The surface this nanobody covered, on a ribonuclease P protein component from an unclassified Nitrospirota bacterium, was a patch of strands and loop flanked by helices. Lysines and arginines surrounded a few exposed hydrophobic side chains. Every structure and outcome here is a model's prediction, untested by experiment.

The target: MTRRSVVSPRSTRSQHLLRNSAAIRLVFKEGRRVSCPLFTLLYRRNALDHTRVGVVVGKKLGGAVWRNRSKRRFRELARLSLPRLAAGLDLLIVPKRESVTEPGQTLRESWQALLARAKLLALGNTQ

The starting nanobody: EVQLVESGGGLVQAGGSLRLSCVASGITISDYVLAWYRQPPGNERDWVATIDDEATYYADSVKGRFTVSRDNAKNTLYLQMNSLEPEDTATYYCWDIDDDIWGQGTLVTVSS

In silico complex, binder last:
Amino acid sequence: MTRRSVVSPRSTRSQHLLRNSAAIRLVFKEGRRVSCPLFTLLYRRNALDHTRVGVVVGKKLGGAVWRNRSKRRFRELARLSLPRLAAGLDLLIVPKRESVTEPGQTLRESWQALLARAKLLALGNTQ
Amino acid sequence: EVQLVESGGGLVQAGGSLRLSCVASGITISDYVLAWYRQPPGNERDWVATIDDEATYYADSVKGRFTVSRDNAKNTLYLQMNSLEPEDTATYYCWDIDDDIWGQGTLVTVSS
Repeated sequence: MTRRSVVSPRSTRSQHLLRNSAAIRLVFKEGRRVSCPLFTLLYRRNALDHTRVGVVVGKKLGGAVWRNRSKRRFRELARLSLPRLAAGLDLLIVPKRESVTEPGQTLRESWQALLARAKLLALGNTQ
Repeated sequence: EVQLVESGGGLVQAGGSLRLSCVASGITISDYVLAWYRQPPGNERDWVATIDDEATYYADSVKGRFTVSRDNAKNTLYLQMNSLEPEDTATYYCWDIDDDIWGQGTLVTVSS
């Protein structure tokens, strides 16, 4: 009987979420910062074999519904990037007010440009 | 234009308390992700605490001794520092993470 190696979408999402308070604190303590007009990214090398992504928000994004939507948008954007990201990173995204009204394609383009600028893409993926 | 101004620093004996203030203009304090950092003499800037819309995060070295709070009416972020130790000696800065704006800092000196 052949074992399946395909990871379910739900399983992949959970292992790549940065929710642990201690890990988030280390990003604040040790992380490097890069920024673009739509968001700020804090990042550090972790000791794991995979990258994790979290999102922190201020109330300037709107009510709770809008803030939760923003968290989902950025988490999904980062999750779709995982195959291209360097492994072993803890990423913390801080959305700016300008991101609230931006279309998903604009967010994706800004995200991809910032990852390239910060040299966070996997080495074997940049041909 | 966003500006942050820290105050409340000074000389205090070990075991003492101080409250630092960060007064903001150009933003509404309650709407932003804000942080306290400190720079000990001759060392790099070190993270103290961050406040977002749901939680406050503290460095292990200050957890249980320091408390972050906001006063929306005064548009002010506070850092209440209790049980101060000589290693808390530093210039303390507030940081608007969203806009990447730092204050000019306020010096805290803790004597043994």

Residues are numbered sequentially along each chain, with no antibody scheme. Each variant was made from, and compared with, the best design so far: the template.

The first variant changed D to L at position 52 and D to F at position 53, in CDR2. The binder's D52 rested against target V56, while D53 made a backbone hydrogen bond to target V57 and a salt bridge to R67. Bearing these mutations, the binder was predicted to bind far less strongly. No reliable pose emerged. Losing negative charge beside an arginine may have hurt, though neither mutation can be blamed alone.

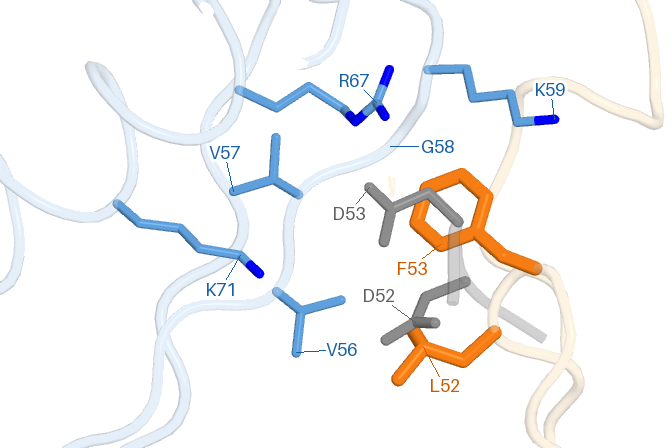
D52L and D53F near target V56, V57 and R67, with old side chains gray, new ones orange and target residues blue. In every panel, a dashed line is a polar contact in that particular model; the text goes by what most predictions agree on, which may be fewer bonds.

Next came V to T at position 33, in CDR1, where the valine packed against target V57 and V94. The computed binding was weaker, and the model could not place the binder with confidence. Threonine has valine's shape but swaps a methyl for a hydroxyl, probably a poor match for hydrophobic neighbors.

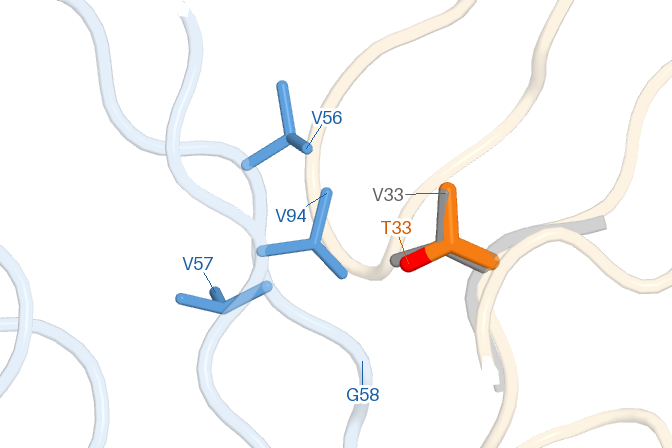
V33T beside target V56, V57 and V94.

V to M at position 33 replaced the same valine with a longer hydrophobic side chain. It seemed from the prediction that this variant bound far less strongly than the template. Again there was no dependable pose, which suggested that size and shape mattered here as well as hydrophobicity.

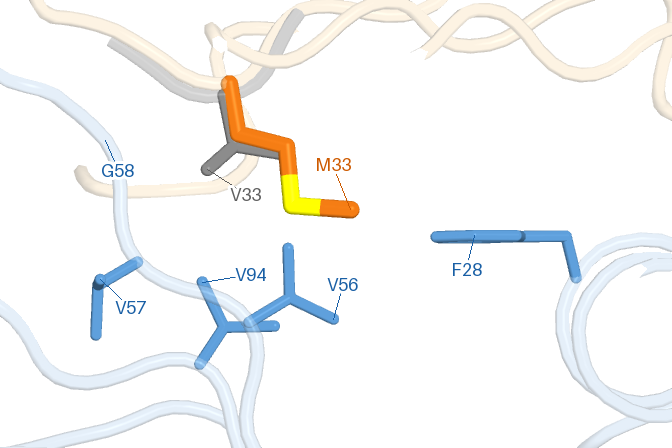
V33M among target F28, V56, V57 and V94.

Another variant paired D to A at position 31 with D to Y at position 100. The binder's D31, in CDR1, hydrogen-bonded backbone to backbone with target K59 and K60, and its D100, in CDR3, formed a salt bridge with target R33. With both mutations, predicted binding fell steeply. The pose was uncertain, but removing acids from a binder facing such a basic surface was a plausible cause.

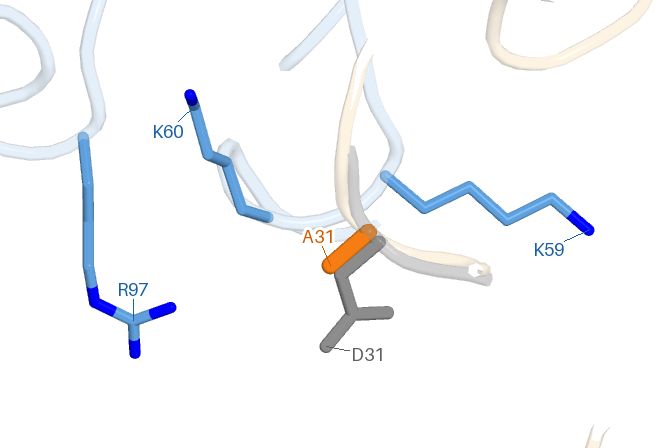
D31A near target K59 and K60.

E to Q at position 54 neutralized a CDR2 residue that formed a salt bridge with target K71. The modelled binding was about unchanged. The glutamine only grazed K71, so that bridge apparently contributed little.

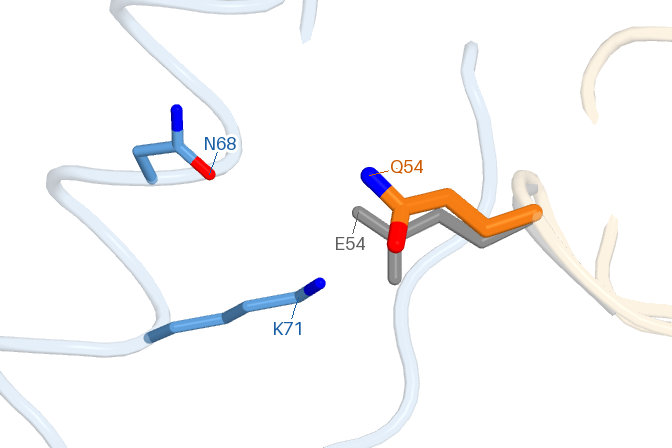
E54Q near target N68 and K71.

Y to R at position 32 replaced a CDR1 tyrosine lying against target K60. This variant was predicted to bind more strongly, and it became the template. The arginine still leaned on K60, putting like charges together, which hardly explained the gain. The benefit may have been indirect: binder V33 now reached target V56, and binder I97 gained a backbone hydrogen bond to target T40.

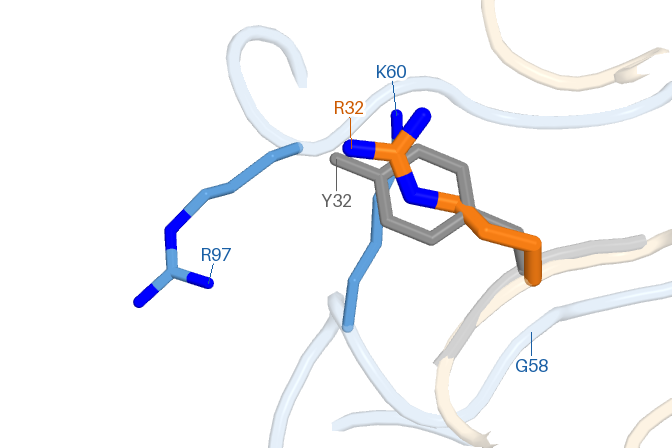
Y32R beside target G58, K60 and R97.

D to E at position 31 came with A to S at position 55. The aspartate held the backbone of target K59 and K60, while the CDR2 alanine had no steady contact. Carrying this pair, the binder was expected to bind less strongly. E31 kept the backbone bonds and S55 made no lasting contact, but binder I97 lost its bond to target T40. The contacts did not reveal which mutation was responsible.

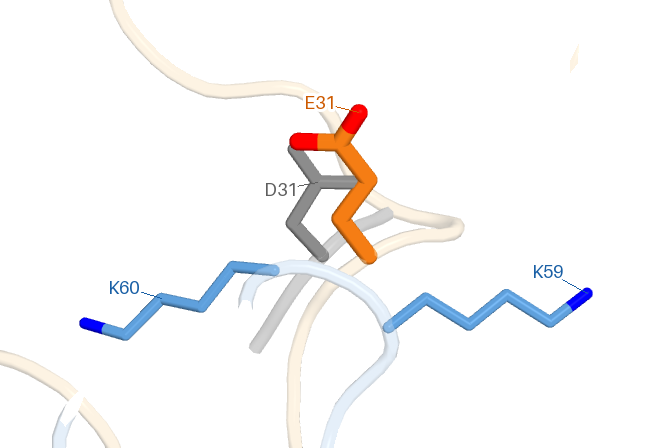
D31E beside target K59 and K60.

D to E at position 98 lengthened a CDR3 acid that rested on target K60. The binding prediction stayed about level, and the template was kept. The glutamate merely brushed target T40 and the stretch from V94 to R97. Binder D53 gained a salt bridge to target K71 while binder D31 lost its backbone bonds, changes that perhaps cancelled out.

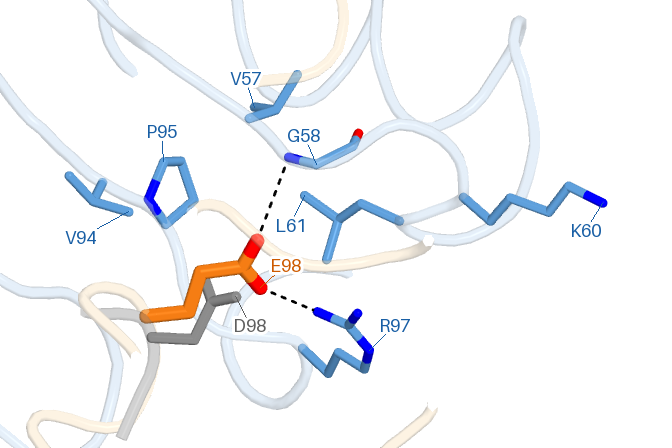
D98E near target K60, V94, P95 and R97.

R to S at position 32 was combined with L to A at position 34. The arginine crowded the like charge of target K60, and the leucine had no steady target contact. In the model, this variant bound far more strongly, and both mutations were carried forward. S32 hydrogen-bonded to K60, which also gained a backbone bond from binder T28 and a salt bridge from binder D96. A small polar residue probably let the lysine settle among better partners, though A34, still away from the target, may have helped by reshaping the loop.

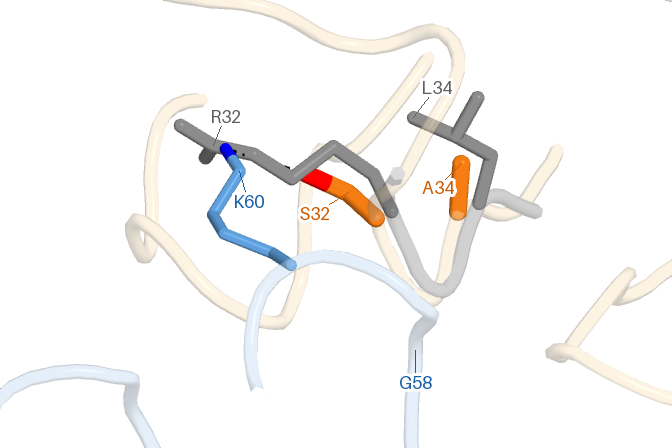
R32S and L34A with target G58 and K60.

V to S at position 33 shrank the valine that now touched target V56, V57 and V94. Bearing serine, the binder was predicted to bind far less strongly. S33 hydrogen-bonded to the backbone of target V57 and G58, but the hydrophobic packing was gone, and binder Y57 slipped off target F28. As with threonine, a hydroxyl seemed a poor substitute for a snug nonpolar fit.

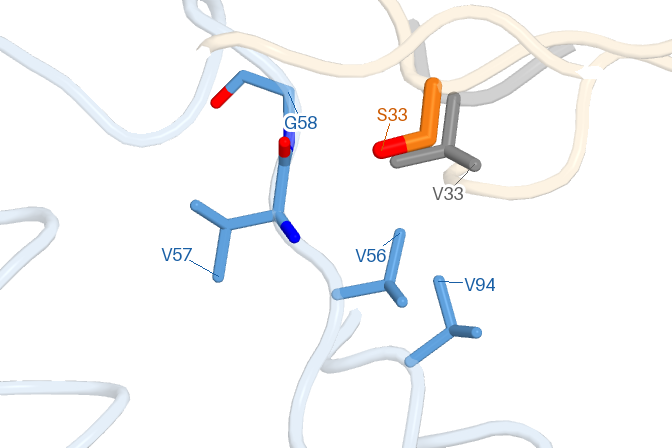
V33S beside target V56, V57, G58 and V94.

D to N at position 31 and D to R at position 53 replaced acids that by then formed salt bridges with target K60 and R67, respectively. The computed binding dropped sharply, and no trustworthy pose was found. An arginine facing R67 would likely be repelled, although the lost charge at position 31 could also have contributed.

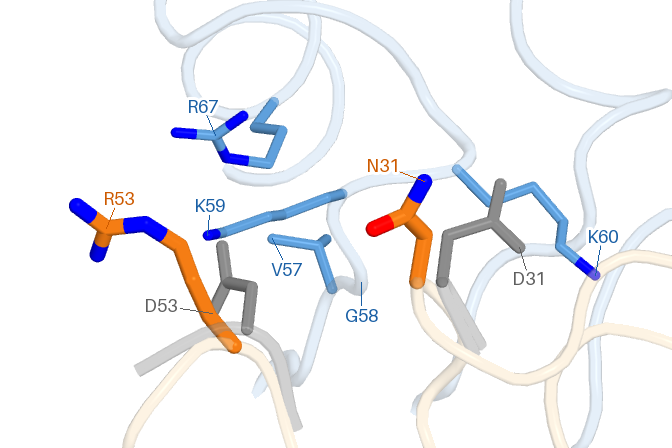
D31N and D53R near target K59, K60 and R67.

D to T at position 52 was tried with D to E at position 98. In this template, D52 only skimmed target V56 and V57, and D98 had faint contacts around target K60 and V94. The prediction was that this variant bound more strongly, making it the new template. T52 packed against V56, and binder E98 against K60, V94 and K96, while binder I97 reached target F28. Threonine's methyl plausibly suited a valine neighbor better than a carboxylate did. The mutation at 98 had been neutral alone, but on an earlier template, so the credit could not be divided.

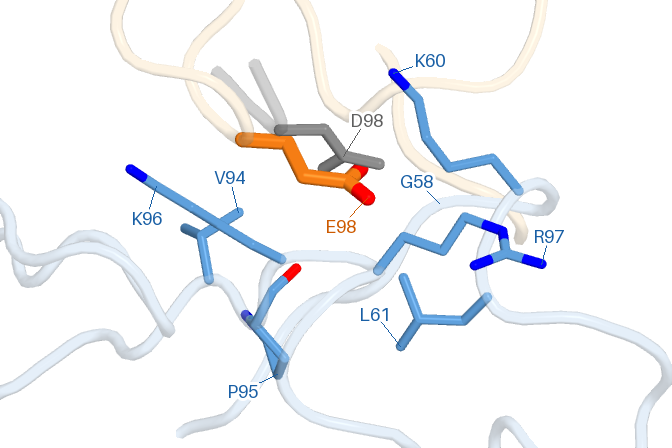
D98E near target K60, V94 and K96.

T to M at position 50 accompanied D to E at position 99. The CDR2 threonine sat against target F28, and the CDR3 aspartate formed a salt bridge with target K60. With these longer side chains, the binder was expected to bind far less strongly. Both contacts survived, but binder Y57 lost F28 and binder E98 stopped packing on K60 and V94. The added bulk may have displaced well-seated neighbors.

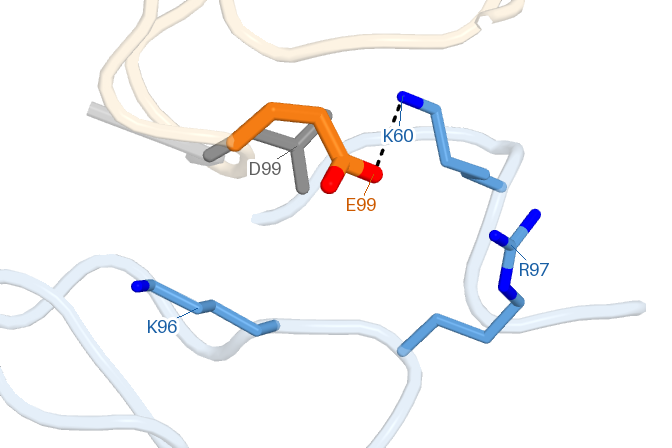
D99E near target K60, K96 and R97.

S to P at position 32 came with Y to D at position 57. The serine hydrogen-bonded to target K60, and the CDR2 tyrosine covered target I24, R25 and F28. Modelled binding weakened greatly. D57 gained a salt bridge to R25 but gave up I24 and F28. P32 made no steady contact, and binder D31 lost its backbone bonds. The new charge pair apparently could not offset the lost aromatic packing and the disturbed loop.

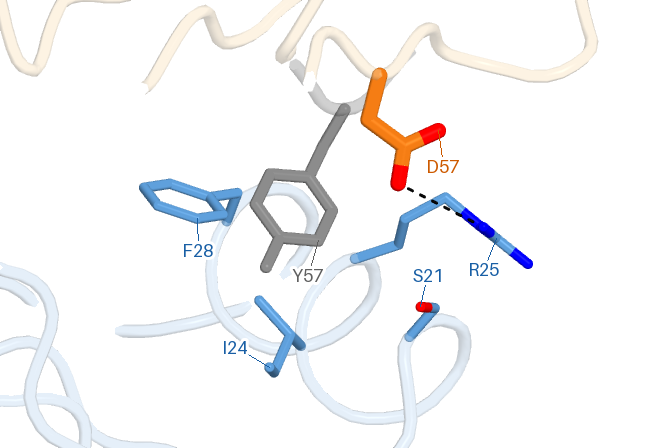
Y57D near target I24, R25 and F28.

D to E at position 31 was then made alone, again at the residue gripping target K59 and K60. This variant seemed, by prediction, to bind about as strongly as the template, which was retained. The backbone bonds persisted, as might be expected of contacts that do not use the side chain. That cast suspicion on the serine at 55 in the earlier pairing, although the templates differed.

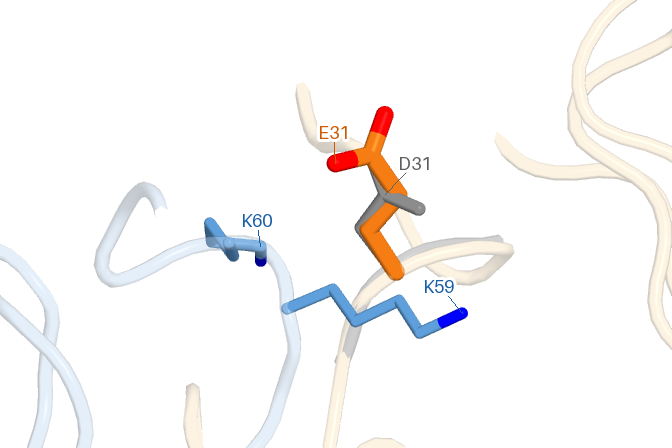
D31E alongside target K59 and K60.

V to I at position 33 was paired with D to Y at position 53. The valine nestled against target V56, V57 and V94, and the aspartate bonded to target V57 and R67. Bearing both, the binder was predicted to bind far less strongly. I33 kept the valine's contacts and added target G58. Y53 lay against K59 and R67 without the salt bridge or backbone bond. Those losses were a likely cause, though isoleucine's extra bulk could not be cleared.

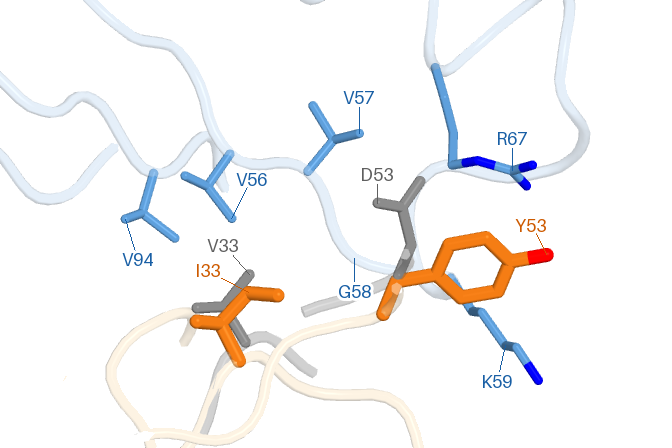
V33I and D53Y near target V56, V57, K59, R67 and V94.

The best design overall carried Y to S at position 32, L to A at 34, D to T at 52 and D to E at 98. It had a confidently modelled interface and was predicted to bind far more strongly than the starting nanobody.

Its sequence: EVQLVESGGGLVQAGGSLRLSCVASGITISDSVAAWYRQPPGNERDWVATITDEATYYADSVKGRFTVSRDNAKNTLYLQMNSLEPEDTATYYCWDIEDDIWGQGTLVTVSS

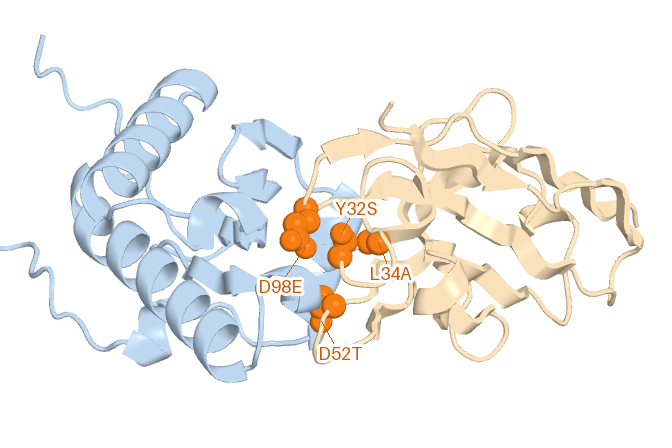
The final complex, with the target pale blue, the binder pale orange and side chains that differ from the start as orange spheres.

Against this target, the predictions favored a closely fitted hydrophobic center ringed by acidic and small polar residues. Binder position 33 did best as valine against target V56, V57 and V94, with threonine nearby at 52. Target F28 was covered by binder W47, T50, Y57 and I97. Target K60 was a hub, best met by serine at binder position 32, the backbone at 31, and acids at 96, 98 and 99. Aspartate at 53 suited target R67, and every variant replacing it fared far worse, though each carried a second mutation.

The predictions tolerated glutamate at 31 and glutamine at 54. They argued against polar or longer side chains at 33 and, less directly, against bulky or positive ones at 53, added bulk at 50 and 99, proline at 32, and trading the ring at 57 for a charge. Even on so basic a surface, they did not favor new salt bridges bought at the expense of packing.